Interviewer: How does a nanobody grip a patch of tail fibers protein where greasy side chains, which favor burial, lie among acidic groups and exposed backbone, which need polar partners?

The target is: MSDVKTKKGTSIQNDGLFATKPIITLNLSSPTKEIRLLHVESQKYIRLIGTYTTDEIKIDMATGKITQNGRNILGDLDMVNSRYFELLPGKNTLQCDNATITTDFREVYL

The starting nanobody is: QVQLQESGGGSVQPGGSLTLSCAASGYTNSGFLTGWFRQAPGKENEGVAAIGGGRGFETYADSVKGRFTISRDNAKDTVYLRMNSLKPEDTAIYYCASIELGALTGSVYSYWGQGTQVTVSS

Backbone model:
């Protein structure tokens, strides 16, 4: 059993019984040369190094795909320091400066 | 298909230097990320340094910043890790890894070498 959820903001409640791999959409509010998306509870983050304007950045934690306005930008990934993450059961806190965060995820029940 | 071969490992005294090489076949564009990972006995695999393809941006683990330098020679399809000021804590098997970009599936594929031993001891 599972439900698909979309949540805007930095606080994401996973009411399912299992960790789940979300798709995170970042909408940048100002130009930047670095994006850092942190999952506070695990301390894992995704770090991208590039040139970013007021763009849509999409990160699929299940497949590892990362896009900027639909274009593959996996080459921007700091593969040394980045870790893909899951939404744990319970409260999840996401942080990304200069972006609004939308999270698409599946809540999985027994 | 990308194939990776590490070389340049060995034994050195603390404070010494080594340069590791990762020779690859199959990557010829700026889309591949290449990096070095290491595994010490009884420890998890950890990232050390990485270099982007065409842009040449470099990233490092905090534990090696200022001591290690990663570089690429695209004409030879080879990535180098210059390791200076080596410490006993740097003792590990060092693996070269590469990530395929823009694959048909949109998924991240990684390719690994077989590893080269670095030992730092007096």
């Amino acid at each position: 059993m599972s439900d698909v959820k979309t949540k805007k903001g930095t606080s994401i409640q996973n009411d399912g019984l299992f960790a789940t791999k979300p798709i995170i959409t970042l909408n940048l509010s100002s130009p930047t040369k670095e994006i850092r998306l942190l999952h506070v509870e695990s301390q894992k983050y995704i770090r991208l190094i590039g040139t970013y304007t007021t763009d849509e950045i999409k990160i699929d934690m299940a497949t590892g795909k990362i896009t900027q306005n639909g274009r593959n930008i996996l080459g921007d990934l700091d593969m040394v320091n980045s870790r893909y993450f899951e939404l744990l059961p319970g409260k999840n806190t996401l942080q990304c400066d200069n972006a609004t965060i939308t999270t698409d995820f599946r809540e999985v029940y027994l | 298909q990308v194939q990776l071969q590490e070389s340049g490992g060995g034994s050195v005294q603390p404070g010494g230097s080594l340069t590791l090489s990762c020779a690859a076949s199959g990557y010829t564009n700026s889309g591949f990320l290449t990096g070095w990972f290491r595994q010490a006995p009884g420890k998890e695999n950890e990232g050390v340094a990485a270099i982007g393809g065409g842009r040449g941006f470099e990233t490092y683990a905090d534990s090696v910043k200022g001591r290690f330098t990663i570089s690429r020679d695209n004409a030879k399809d080879t990535v180098y890790l210059r390791m200076n000021s080596l410490k006993p804590e740097d003792t590990a098997i060092y693996y070269c890894a590469s990530i395929e970009l823009g694959a048909l599936t949109g998924s991240v594929y990684s390719y690994w070498g077989q590893g080269t031993q670095v030992t730092v001891s007096s």

Designer: It has to accommodate both. Every structure and binding outcome here comes from computation, and none from measurement. Numbering is sequential along each chain, and CDRs are the nanobody's binding loops. Initially, binder L33, F37, A50 and I99 surround target M79, while binder R55 and T59 pair with target D76 and D78.

Interviewer: In the binder, CDR2's R55 forms a salt bridge with target D76, and CDR3's E100 grazes target L74. What would you anticipate from R55E with E100D?

Designer: A predicted decline, with no reliable placement on the target. Glutamate may repel D76, though the two mutations aren't separated.

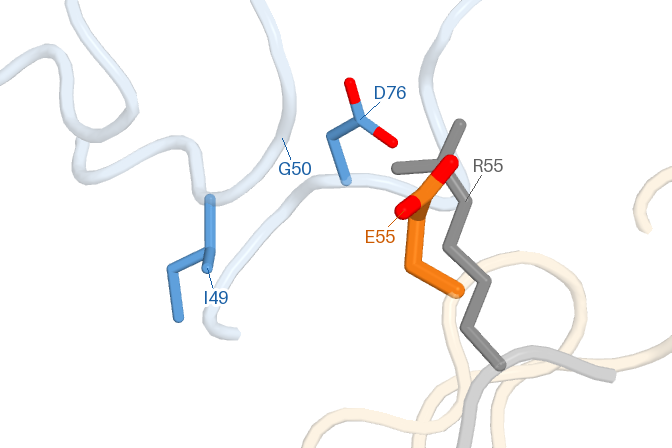
R55E near target I49, G50 and D76, with the old side chain gray, the new orange and target residues blue. Dashes in these pictures mark polar contacts in a single prediction; only those that persist from model to model count as bonds in the text.

Interviewer: CDR3's I99 rests against target L74 and M79. Is binding preserved with I99L?

Designer: Preserved and greatly improved, in the prediction. L99 contacts only M79, and binder R55 gains packing against target D76. Moving the branch away from the backbone probably eases the fit. This becomes the best design so far.

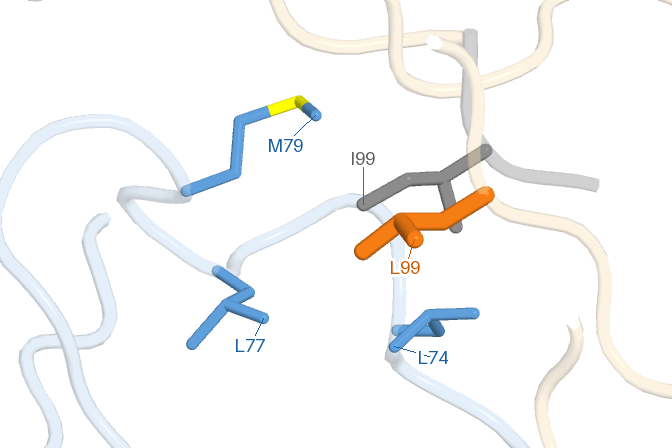
I99L beside target L74, L77 and M79.

Interviewer: CDR2's G53 brushes target G75, and CDR3's S107 brushes target T63. Weaker or stronger with G53Q and S107W?

Designer: Much weaker, as modelled, with no convincing bound arrangement. Either larger side chain might crowd the interface.

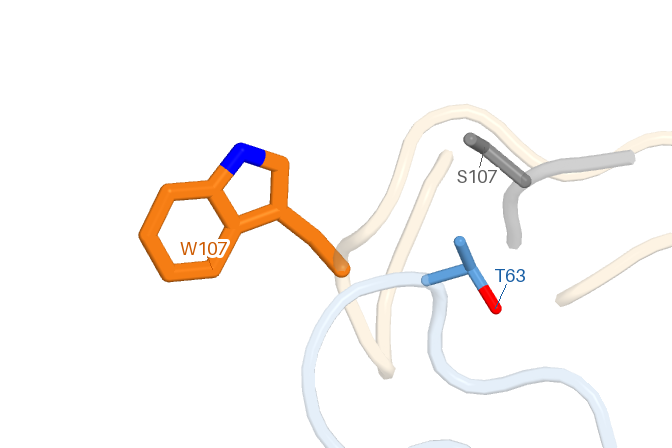
S107W laid onto the earlier design's pose, near target T63.

Interviewer: CDR2's F57 leans on target I49. Sort F57S: stronger, weaker or no change?

Designer: No real change is predicted. Serine still reaches I49, suggesting the ring is dispensable. F57 stays.

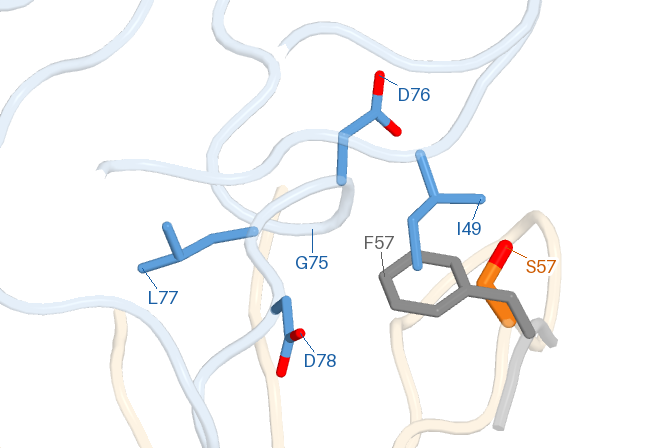
F57S with target I49, D76 and D78.

Interviewer: CDR1's L33 contacts target L77 and M79. What do you expect from L33M?

Designer: A decline in computed binding. Methionine keeps M79 but trades L77 for target G75, so branched leucine may fit better.

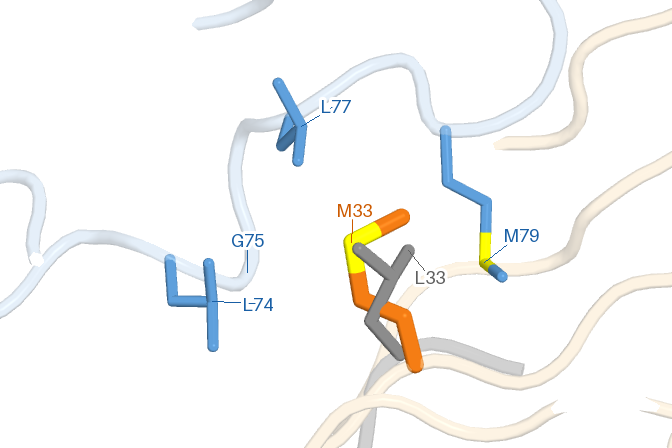
L33M among target G75, L77 and M79.

Interviewer: CDR1's G35 skims target M79, and CDR2's A50 sits against it. Does binding survive G35L with A50F?

Designer: No, predicted binding falls sharply, and the pose is uncertain. Together they probably fill space that M79 needs.

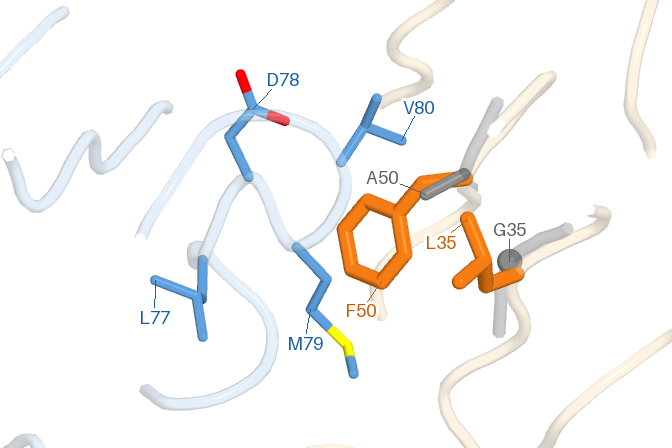
G35L and A50F near target L77, D78, M79 and V80.

Interviewer: Binder R55 pairs with target D76, touches target G50 and lies near the target's like-charged R71. Binder L99 meets target M79. Stronger or weaker with R55A and L99I?

Designer: Far weaker, by prediction. A55 makes no lasting contact, while I99 touches target L74 and M79. Losing the salt bridge may hurt, but undoing I99L could explain the drop by itself.

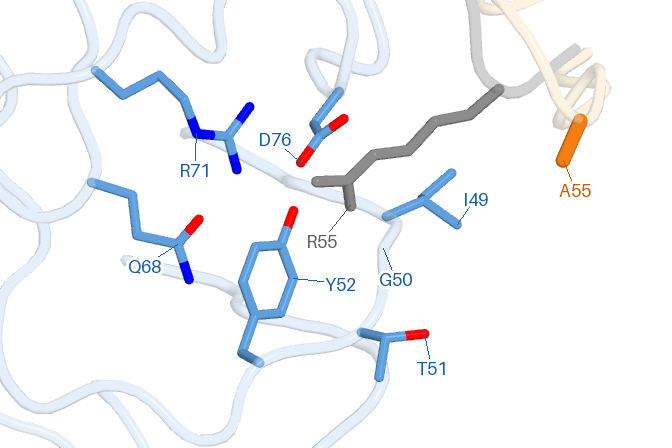
R55A with target G50, R71 and D76.

Interviewer: Binder F57 touches target I49. Does F57T count as stronger, weaker or unchanged?

Designer: Essentially unchanged in the model, and not adopted. Threonine keeps the I49 contact, which apparently requires little bulk.

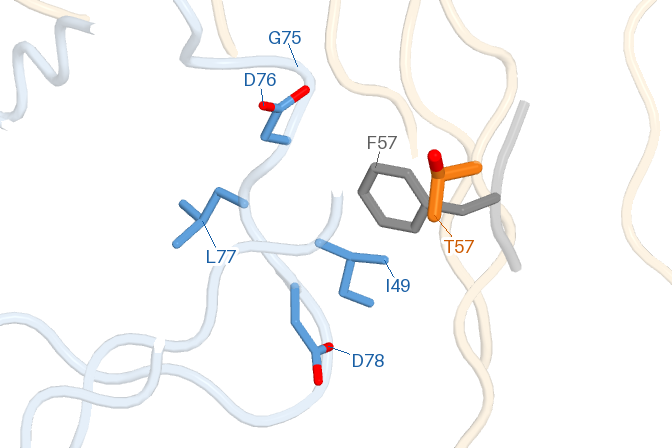
F57T near target I49, D76 and D78.

Interviewer: Binder L33 meets target L77 and M79, and binder G53 grazes target G75. What should L33R with G53T do?

Designer: Predicted binding declines steeply. R33 keeps both contacts, adds G75 and hydrogen-bonds to L77's backbone, while T53 finds no stable partner. Burying a charge may cost more than that bond repays, or threonine may disturb the loop.

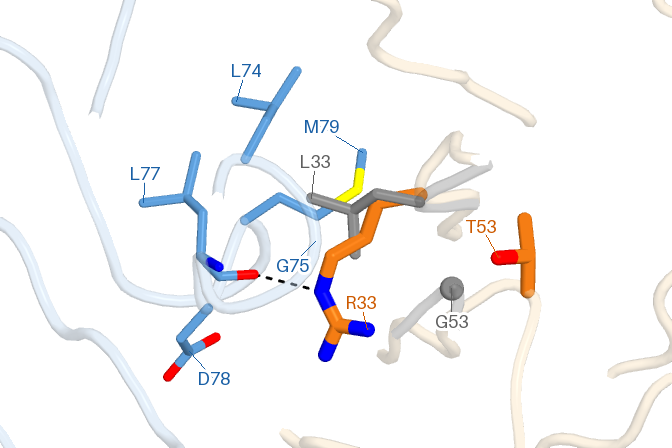
L33R and G53T around target G75, L77 and M79.

Interviewer: CDR1's T34 hardly reaches target M79, and CDR3's S107 hardly reaches target T63. Does binding hold with T34M and S107F?

Designer: It is predicted to hold and improve, so both carry forward. F107 lies against T63, M34 remains marginal, and binder R55 loses packing against target D76. The ring's added surface may help, but neither mutation is isolated.

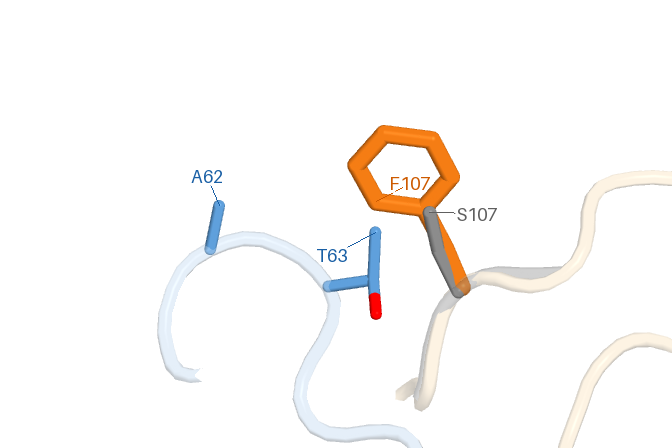
S107F beside target A62 and T63.

Interviewer: CDR3's L101 now rests on target K65 and N72. Weaker or stronger with L101I?

Designer: Weaker, as computed. I101 retains only N72, although binder F57 gains target G75 and D76. Isoleucine's earlier branch may suit this surface less well.

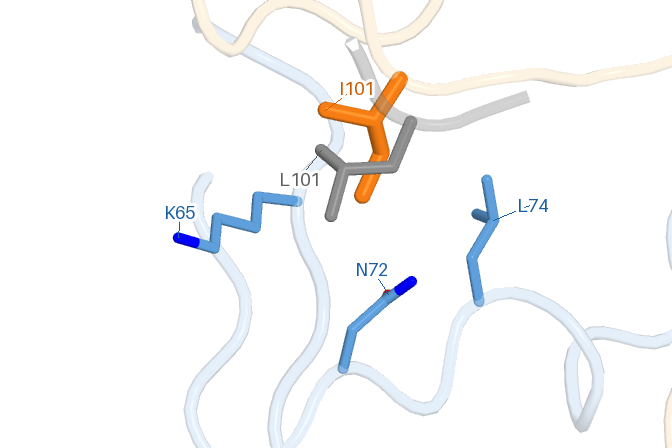
L101I with target K65, N72 and L74.

Interviewer: Binder F57 contacts target I49 and G50, and binder L101 contacts target K65 and N72. Classify F57T with L101I: gain, loss or no change?

Designer: A predicted loss. T57 keeps only I49, I101 exchanges K65 for target L74, and binder R55 loses its salt bridge to target D76. L101I's showing alone makes it the likelier cause.

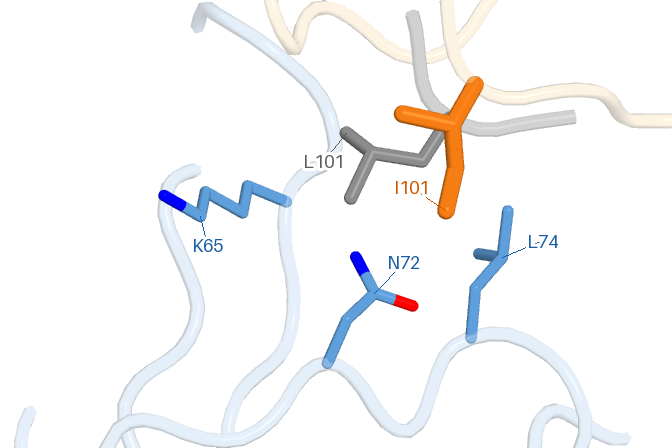
L101I near target K65, N72 and L74.

Interviewer: Binder L33 touches target L77 and M79, and binder F107 covers target T63. What would you anticipate from L33Y with F107Y?

Designer: A large predicted decline, with no dependable pose. Tyrosine may be too bulky at 33, though the hydroxyl at 107 could contribute.

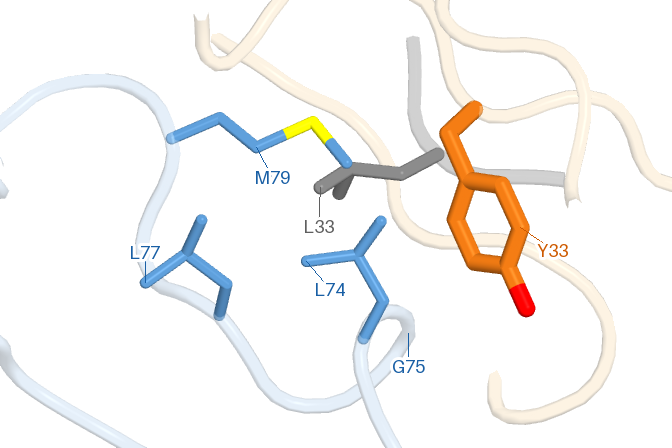
L33Y among target G75, L77 and M79.

Interviewer: Neither CDR1's F32 nor CDR3's G102 consistently touches the target. Is binding preserved with F32V and G102S?

Designer: Preserved and improved in the prediction, making this the best design so far. Neither new residue engages the target steadily, so their contacts don't explain the gain.

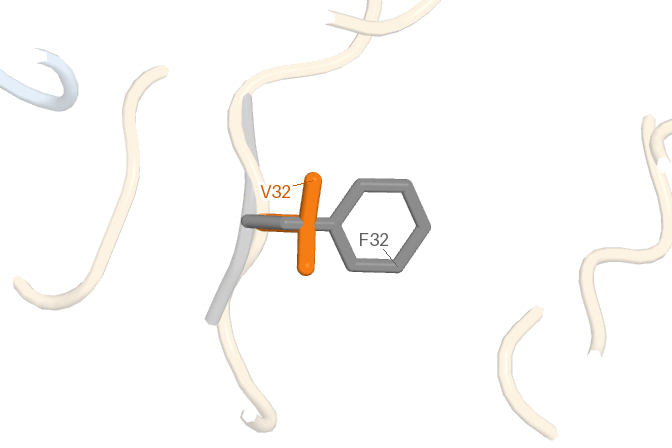
F32V, with no target residue near enough to draw.

Interviewer: Binder F57 meets target I49, while CDR2's T59 nestles against target D78 and hydrogen-bonds to it. Stronger or weaker with F57W and T59H?

Designer: Much weaker is the prediction, without a trustworthy placement. Histidine may disrupt the hydrogen bond, or tryptophan may not fit.

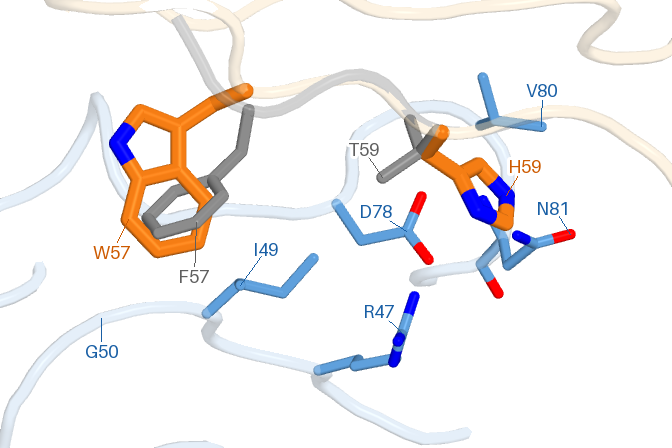
F57W and T59H laid onto the earlier design's pose, near target I49 and D78.

Interviewer: CDR2's G52 skims target G75, and binder L101 touches target K65 and N72. Sort G52N with L101I: stronger, weaker or unchanged?

Designer: Far weaker, as modelled. N52 contacts G75 and hydrogen-bonds to its backbone, but binder G53 loses its own backbone bond there. I101 trades K65 for target L74, while binder L99 loses the L74 contact it has in the best design so far. The new contacts may displace better ones.

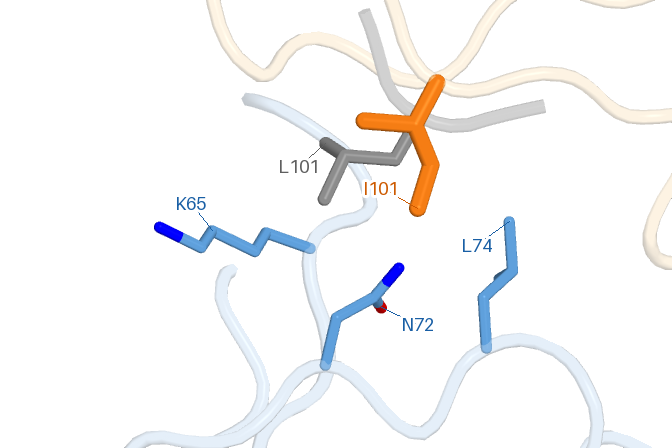
L101I beside target K65, N72 and L74.

Interviewer: With binder F57 on target I49, and binder L101 on target K65 and N72, what do you expect from F57T plus L101I in this newer background?

Designer: A steep computed decline. T57 keeps I49, and I101 meets target N72 and L74. Binder G53 loses its bond to target G75, and binder R55 and L99 release target G50 and L74 respectively, suggesting a disturbance that spreads across loops.

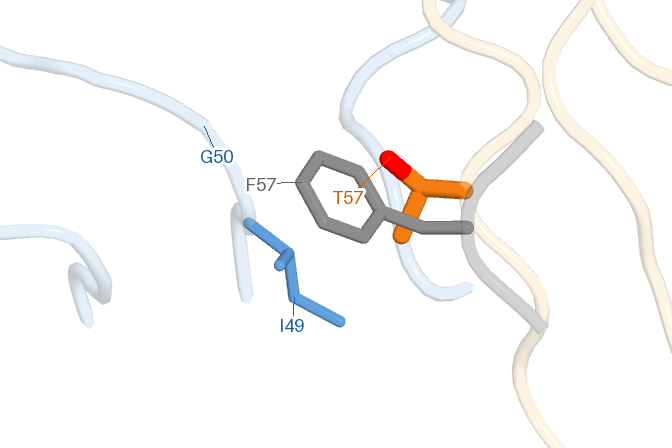
F57T beside target I49 and G50.

Interviewer: Is binding preserved here with L101I alone, replacing the leucine against target K65 and N72?

Designer: No, predicted binding is reduced. I101 keeps K65 but loses N72. Isoleucine never holds both in these variants, which may be why leucine fares better.

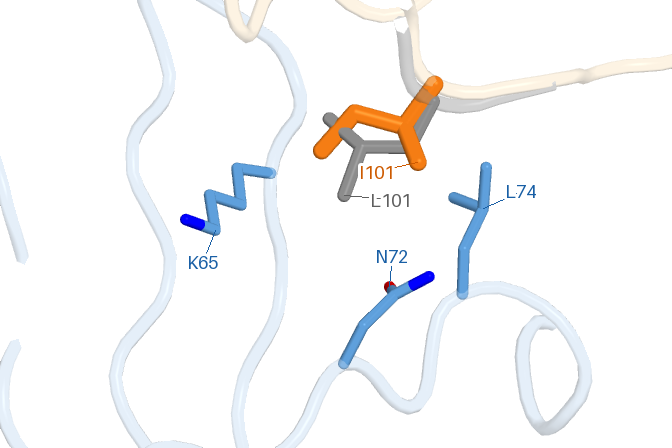
L101I alongside target K65, N72 and L74.

Interviewer: Which design comes out best overall?

Designer: The one carrying F32V, T34M, I99L, G102S and S107F. Its interface is confidently modelled, and its predicted binding far exceeds the starting nanobody's.

Its sequence is: QVQLQESGGGSVQPGGSLTLSCAASGYTNSGVLMGWFRQAPGKENEGVAAIGGGRGFETYADSVKGRFTISRDNAKDTVYLRMNSLKPEDTAIYYCASLELSALTGFVYSYWGQGTQVTVSS

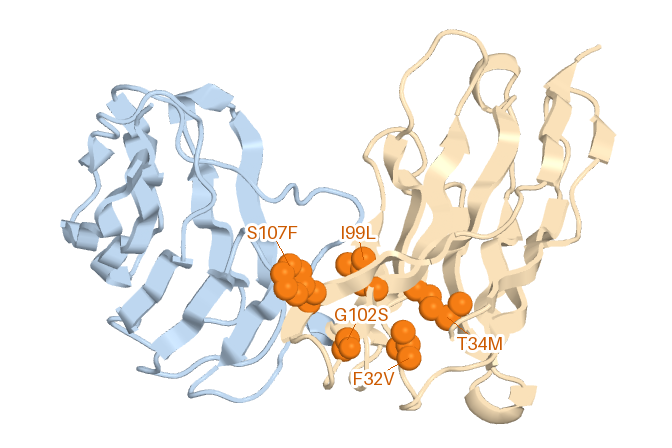
The final complex, with the target pale blue, the binder pale orange and mutated side chains as orange spheres.

Interviewer: So what does this target want from a binder?

Designer: The predictions favor a hydrophobic cradle for target M79, built from binder L33, F37, A50 and L99. Shape matters, with leucine preferred to isoleucine at both 99 and 101, where it spans target K65 and N72.

Polar anchors surround that core. Binder R55 forms a salt bridge with target D76, binder T59 hydrogen-bonds to target D78, and binder G53 and V108 pair backbones with target G75 and T63. Binder F107 also covers T63, though its benefit isn't isolated, and binder position 57 tolerates serine or threonine.

The predictions disfavor methionine at binder position 33. Less certainly, because these mutations come in pairs, they discourage arginine or tyrosine there, removing the positive charge at 55, and adding bulk at 35, 50, 52, 53 or 59.